Antibody Fv designs against an archaeal ribonuclease P subunit

The binder covered a run of strands on a ribonuclease P protein subunit from Candidatus Parvarchaeota, along with neighbouring loops and helical turns. This surface mixed aliphatic side chains with basic and acidic ones. All structures and binding outcomes here were computed, and none was measured.

Target sequence: MLIGKEVYIVDLNMKGKVVDETKNTLLLETEKGRKKVIKAGRKIIIYLNGKEIRIRGDELNLRPWEYAIR

Starting Fv: VH: EVQLVESGGGLVQPGGSLRLSCAASGFDIDYDAIHWVRQAPGKGLEWVAATLPILGMITYADSVKGRFTISADTSKNTAYLQMNSLRAEDTAVYYCARRNHEEYGSLDYWGQGTLVTVSS VL: DIQMTQSPSSLSASVGDRVTITCRASQSISLEVAWYQQKPGKAPKLLIYSDTTLQSGVPSRFSGSRSGTDFTLTISSLQPEDFATYYCQQYSRRPTFGQGTKVEIK

Computed backbone of the complex, before any changes:
Amino acid sequence: MLIGKEVYIVDLNMKGKVVDETKNTLLLETEKGRKKVIKAGRKIIIYLNGKEIRIRGDELNLRPWEYAIR
Amino acid sequence: EVQLVESGGGLVQPGGSLRLSCAASGFDIDYDAIHWVRQAPGKGLEWVAATLPILGMITYADSVKGRFTISADTSKNTAYLQMNSLRAEDTAVYYCARRNHEEYGSLDYWGQGTLVTVSS
Amino acid sequence: DIQMTQSPSSLSASVGDRVTITCRASQSISLEVAWYQQKPGKAPKLLIYSDTTLQSGVPSRFSGSRSGTDFTLTISSLQPEDFATYYCQQYSRRPTFGQGTKVEIK
């Protein structure tokens, strides 16, 4: 589950906190308001525990309850 | 320095099981995707499975789905590949590899491989 | 899944030759192709990622390029240590590799 995580969408140059997530989309709170982003085809950086985790949006094609985040 | 060391290969009969280990050092496997890639004798490379433990992400090639299970024990910094219902076509050198930190899917560090032979 | 069709399957060349190896992707992809070198009995070594980016420590005679769905690895002046098998890999989706190209001494 990525809700509450800060992310950067590389090809959109868009940084924000995930406020909602579906299997195929992220809803981000950005400086310019809320933006809905389709995961497919995106290169995404997730900021977690002081780390930058680089992942393709196609790999995040899970519903929020299907993640195991510690 | 980054190192990956595979172990657990050997000779096994068709239908048997084997567990491979990939011991990592120089990085934390919890935050870096670990891949298994195999190479049948005299053949090319075939991707098998990947995990990114911190996100609980696991993917498999169709050829192994339902028979192989990738896992990680982050306290030991070690990934595993449990191989069940083995077939002759699973005979290969099995490599573990780390996804490149600086991007999204290339494999920058590889172990030296462990041989699995499935034969009567 | 995306298929990578690599050609040629083998080639013979002399030291100093320019060598070109091509992979064709079954779908349009960009910045999602890597190239590996493998010598007998050794693990693959990353040469190029993101189509054109040279991995640290790899000699500049290696280069990658893309034209449409065709991805090319070029060795501008072949050296004795370059005789090996080369693989392309896409990582736009689940990874797939080309079939490999063996570069042999002529």

HC and LC denote the binder's heavy and light chains, each numbered sequentially. At the start, the HC loops lay over target L48, I55 and their neighbours, while LC CDR3 met target R56 and D58. Each mutant was made from the baseline, the best design up to that point.

The mutant with I to V at HC position 54 and H to S at HC position 101 was predicted to bind about as well as the baseline. V54 kept the contact with target L48 and added a backbone hydrogen bond to target R70, while S101 met target I53 and paired backbones with R54. LC S92 and R93 lost their bonds to target R56, perhaps offsetting those gains. Neither swap was kept.

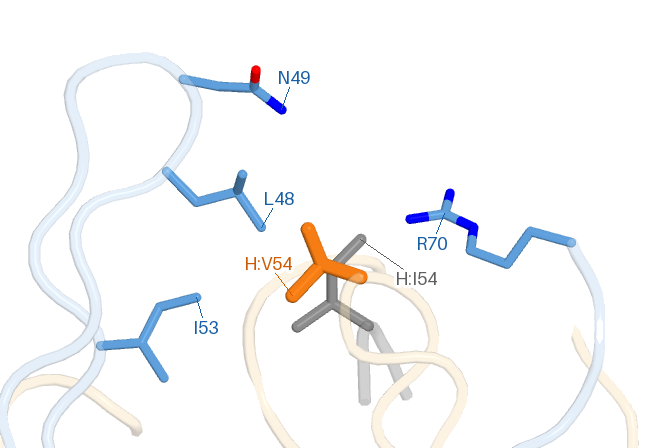
I to V at HC position 54 near target L48 and R70, with the old side chain gray, the new one orange and target residues blue. In every panel, a dashed line is a polar contact in that particular model; the description keeps to bonds found in a majority of the models.

Swapping G to S at HC position 56 and S to A at LC position 30 was thought to leave the binder just as able to bind. S56 gave up glycine's backbone bond to target A68 and only grazed Y67, while A30 lost a faint contact with target K43. Neither contact seemed essential, and the baseline stood.

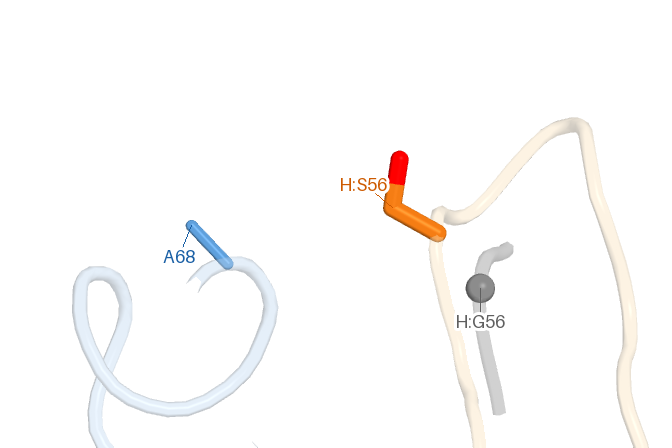
G to S at HC position 56, beside target A68.

With Y to T at HC position 104, the binder likely ranked far below the baseline. This CDR3 tyrosine had rested against target K43, R54, I55 and R56, and the mutant could not be placed reliably. Threonine was probably too small to cover that patch, and it was dropped.

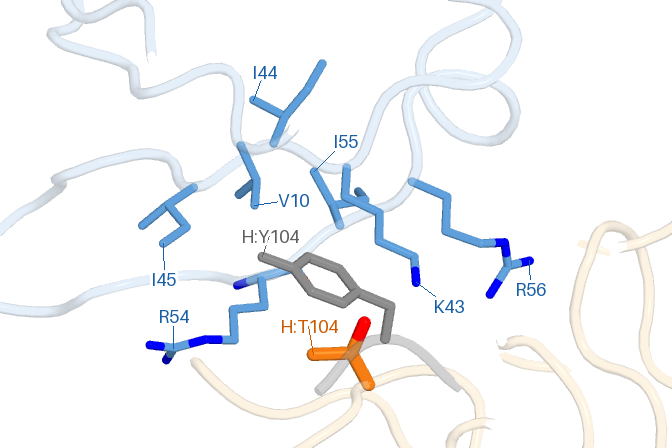
Y to T at HC position 104, laid onto the earlier pose, with target K43, R54, I55 and R56.

The mutant with L to M at LC position 31 behaved in the models as the baseline's equal. Both side chains merely brushed target K43, so the swap had little to act on and was not kept.

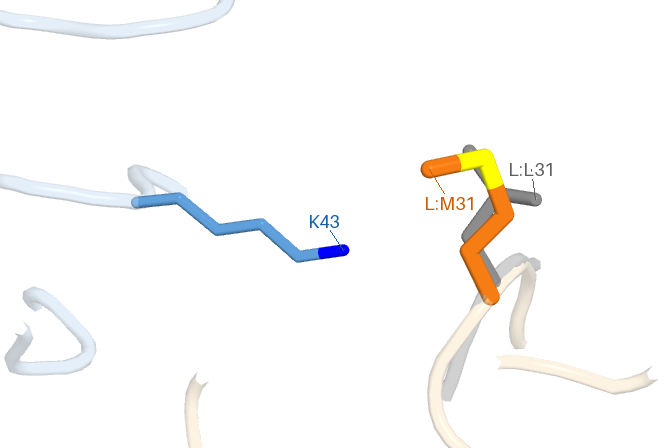
L to M at LC position 31, near target K43.

Built with I to F at HC position 54, the next mutant was a much weaker predicted binder and was discarded. Isoleucine in this CDR2 position had sat against target L48, whereas phenylalanine gave no dependable placement. Since valine had been tolerated, the ring may have been too bulky.

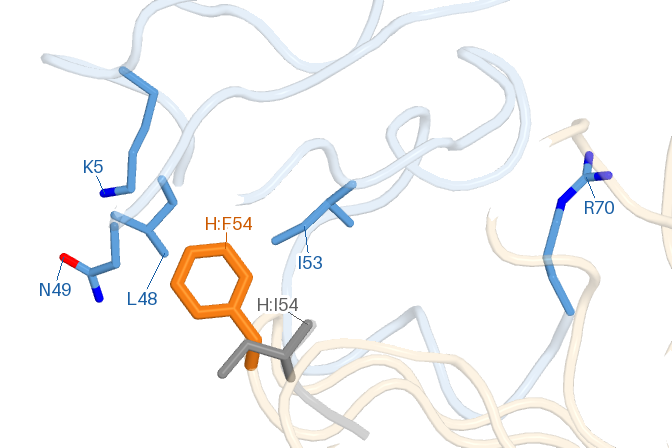
I to F at HC position 54, with target L48, N49, I53 and R70.

Swapping G to Y at HC position 56 and Y to R at HC position 104 was expected to leave the binder less able to bind. Y56 kept the backbone bond to target A68 and spread over Y67 to I69. R104 lost touch with target I55 and R56 and brought a positive charge close to K43. Repulsion was a plausible cause, though the swaps were not separated. Both were dropped.

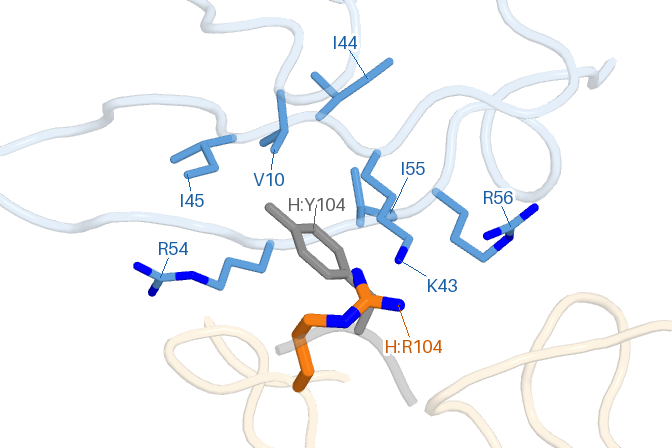
Y to R at HC position 104, with target K43, R54, I55 and R56.

With Y to F at HC position 104, predicted binding rose above the baseline. Phenylalanine retained the tyrosine's contacts and also reached target I44. Without the hydroxyl, the ring probably sat more comfortably among the isoleucines and the hydrocarbon stems of the basic residues. This mutant became the baseline.

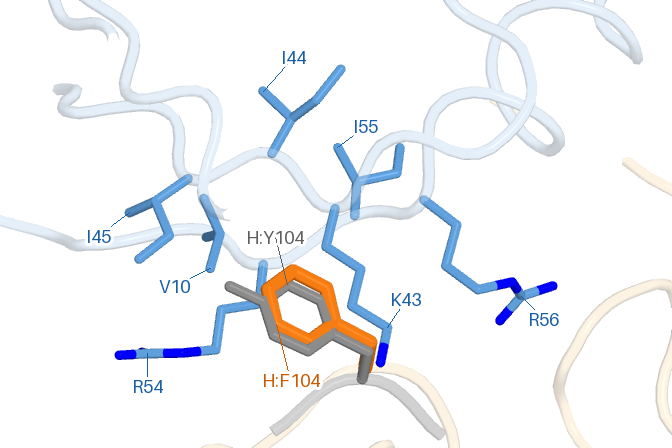
Y to F at HC position 104, with target K43, I44, R54, I55 and R56.

The mutant with H to L at HC position 101 was modelled as equivalent to the baseline. Histidine had only skimmed target R54, whereas leucine paired backbones with it and touched I53. Elsewhere, HC R99 lost its bond to target R54 and HC F104 its contact with R56. The changes apparently balanced, and H101 stayed.

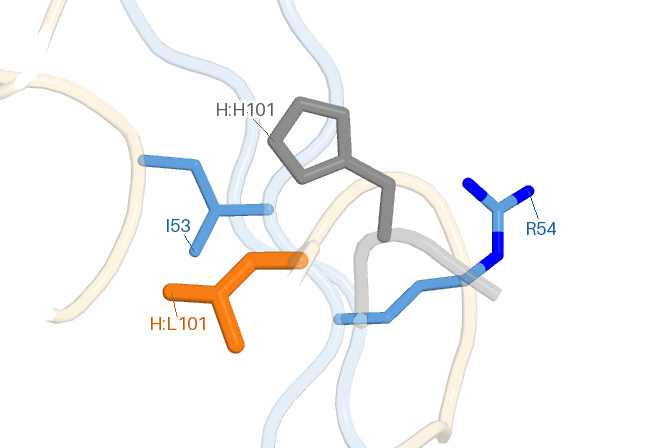
H to L at HC position 101 near target I53 and R54, with the old binder laid onto the new pose.

The swap of Y to N at HC position 31 gave neither stronger nor weaker predicted binding. The CDR1 tyrosine had hydrogen-bonded to target N49 and touched K51 and I53, while asparagine reached only K51. LC E32 gained a salt bridge to target K43 as LC R93 lost one to D58. The ring seemed dispensable, but the baseline was unchanged.

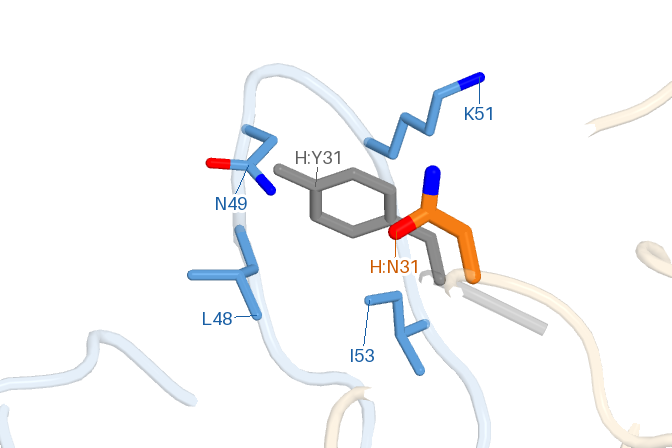
Y to N at HC position 31, with target N49, K51 and I53.

Swapping E to W at HC position 103 was thought to leave the binder far less able to bind. Glutamate had hardly met target R54, while tryptophan spread across target V10, K43 to I45, R54 and I55. HC F104 lost target K43 and I44, suggesting that the two rings competed for one patch. The swap was dropped.

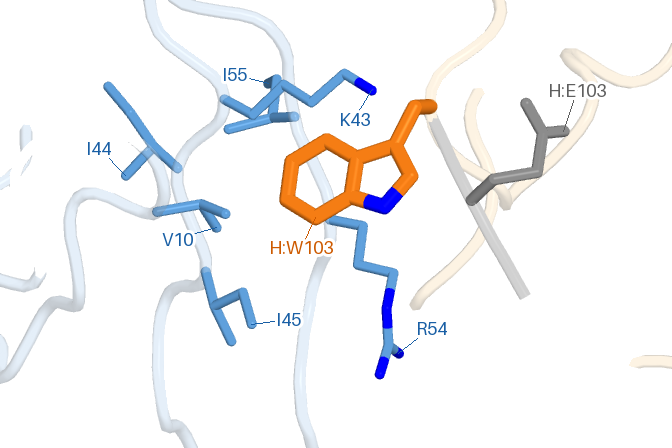
E to W at HC position 103, with target V10, K43, I44, I45, R54 and I55.

With L to W at HC position 52 and R to F at LC position 93, the binder likely ranked above the baseline. Leucine had touched target I53, and the larger tryptophan spanned both I53 and I55. F93 gave up the salt bridge to target D58 but bonded to its backbone and lay against E59, N61 and L62. This mutant alone could not apportion the credit, and both swaps were carried forward.

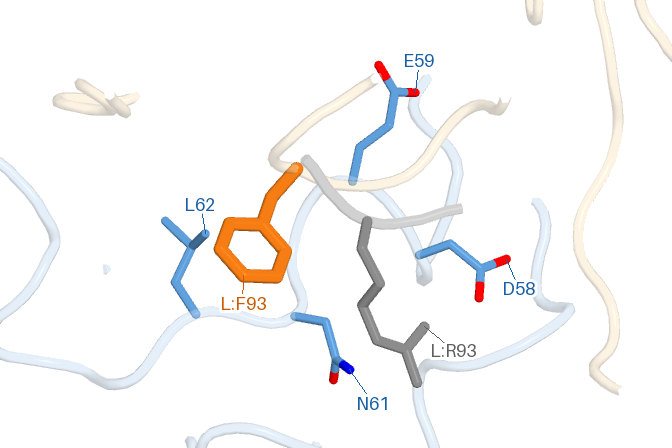
R to F at LC position 93 near target D58, E59, N61 and L62, with the old binder laid onto the new pose.

The mutant with F to W at LC position 93 behaved as a predicted match for the baseline. Tryptophan kept phenylalanine's contacts, reached target E66 and hydrogen-bonded to the N61 backbone. These additions brought no evident benefit, and the swap was not kept.

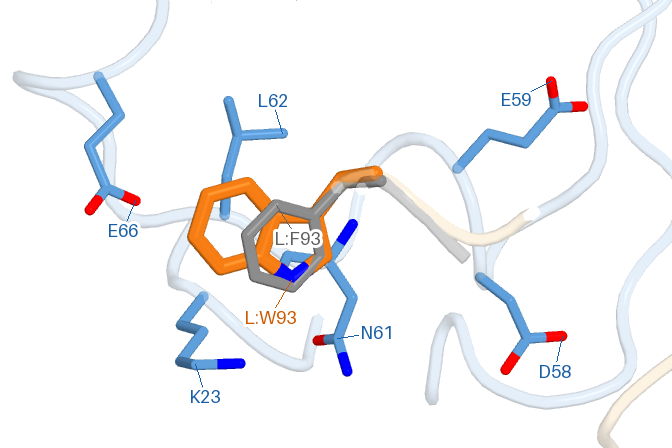
F to W at LC position 93, with target D58, N61, L62 and E66.

Built with D to E at HC position 30, the next mutant was computed to be neither stronger nor weaker. The longer acid lost aspartate's salt bridge to target R70, and HC Y31 lost its bond to target N49. Both links probably contributed little, and D30 stayed.

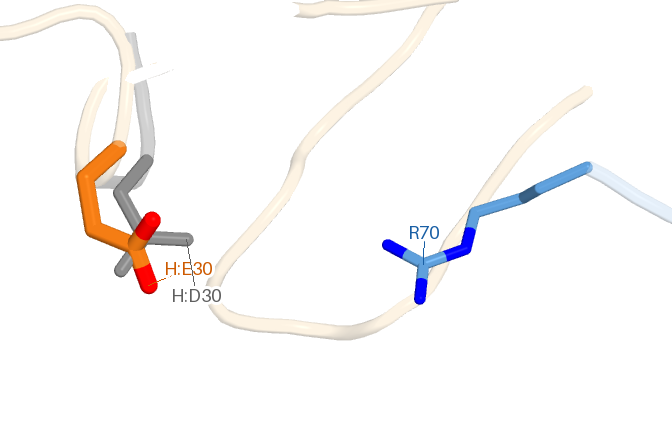
D to E at HC position 30, near target R70.

Swapping P to Q at HC position 53 was expected to leave binding much as it was. Proline's backbone had bonded to target R70, whereas glutamine held no lasting contact, and the bond from HC Y31 to target N49 again disappeared. This edge of the site seemed forgiving, and the baseline stood.

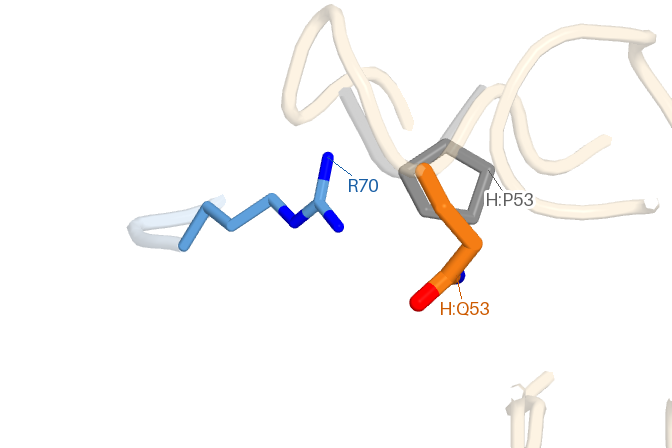
P to Q at HC position 53, near target R70.

With W to I at HC position 52 and F to Q at HC position 104, the binder likely fell far below the baseline. The two rings had flanked target I55, and without them the complex could not be modelled with confidence. Lost nonpolar coverage was a reasonable explanation, though neither swap could be blamed alone. Both were discarded.

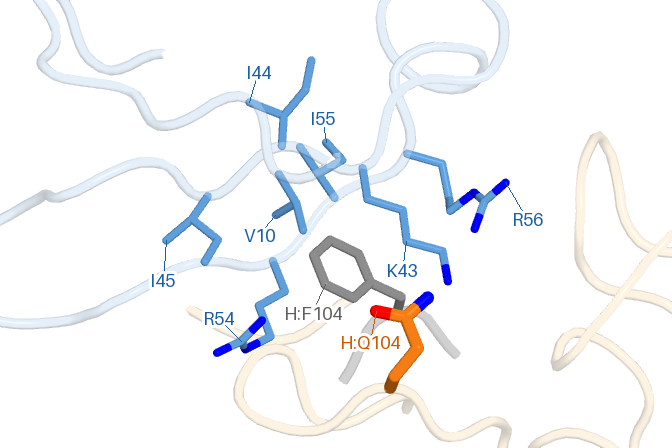
F to Q at HC position 104, with target K43, I44, R54 and I55.

The mutant with F to R at LC position 93 behaved as an improved binder in the models and became the baseline. The restored arginine kept the backbone bond to target D58 and the contacts with E59 and L62. It also bonded to the target N61 backbone and formed a salt bridge with E66, rather than with D58 as it originally had. Since tryptophan had reached N61 and E66 without benefit, the charge probably mattered.

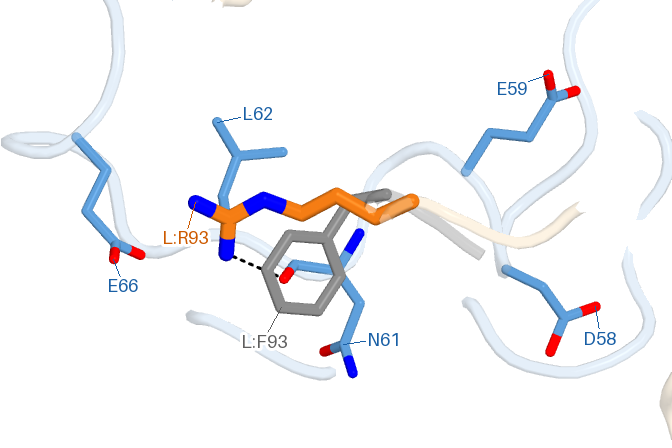
F to R at LC position 93, with target D58, E59, N61, L62 and E66.

That mutant was the best design overall, with a confidently modelled interface and far better predicted binding than the start. It carried just two net swaps, L to W at HC position 52 and Y to F at HC position 104. With LC R93 restored, the gain over the F104 single mutant could be traced to W52.

Final Fv: VH: EVQLVESGGGLVQPGGSLRLSCAASGFDIDYDAIHWVRQAPGKGLEWVAATWPILGMITYADSVKGRFTISADTSKNTAYLQMNSLRAEDTAVYYCARRNHEEFGSLDYWGQGTLVTVSS VL: DIQMTQSPSSLSASVGDRVTITCRASQSISLEVAWYQQKPGKAPKLLIYSDTTLQSGVPSRFSGSRSGTDFTLTISSLQPEDFATYYCQQYSRRPTFGQGTKVEIK

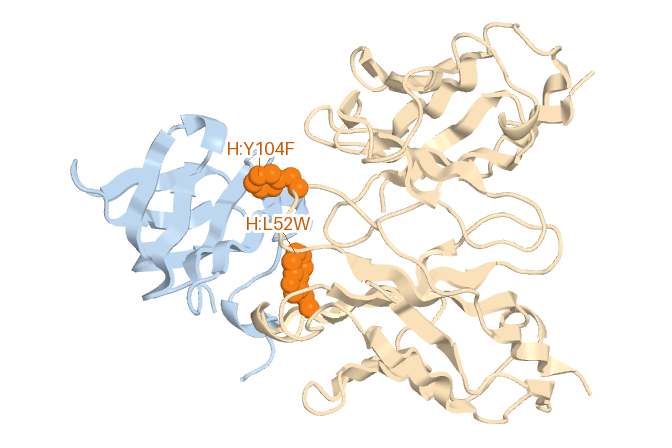
The final complex, with the target pale blue, the binder pale orange and side chains that differ from the start as orange spheres.

The predictions favored two aromatic anchors around the target strand from I53 to R56: tryptophan at HC 52 over target I53 and I55, and phenylalanine at HC 104 against target K43, I44, R54 and I55. They also favored arginine at LC 93, within reach of target E66, and a modest aliphatic residue at HC 54 against target L48. In the final model, HC R99 paired with target E59 and LC E32 with target K43 and R56, though neither was varied. HC 30, 31, 53 and 101 and LC 31 tolerated the swaps tried. The changes to avoid were a ring at HC 54, tryptophan at HC 103 and a small polar residue at HC 104, where arginine and glutamine were also suspect.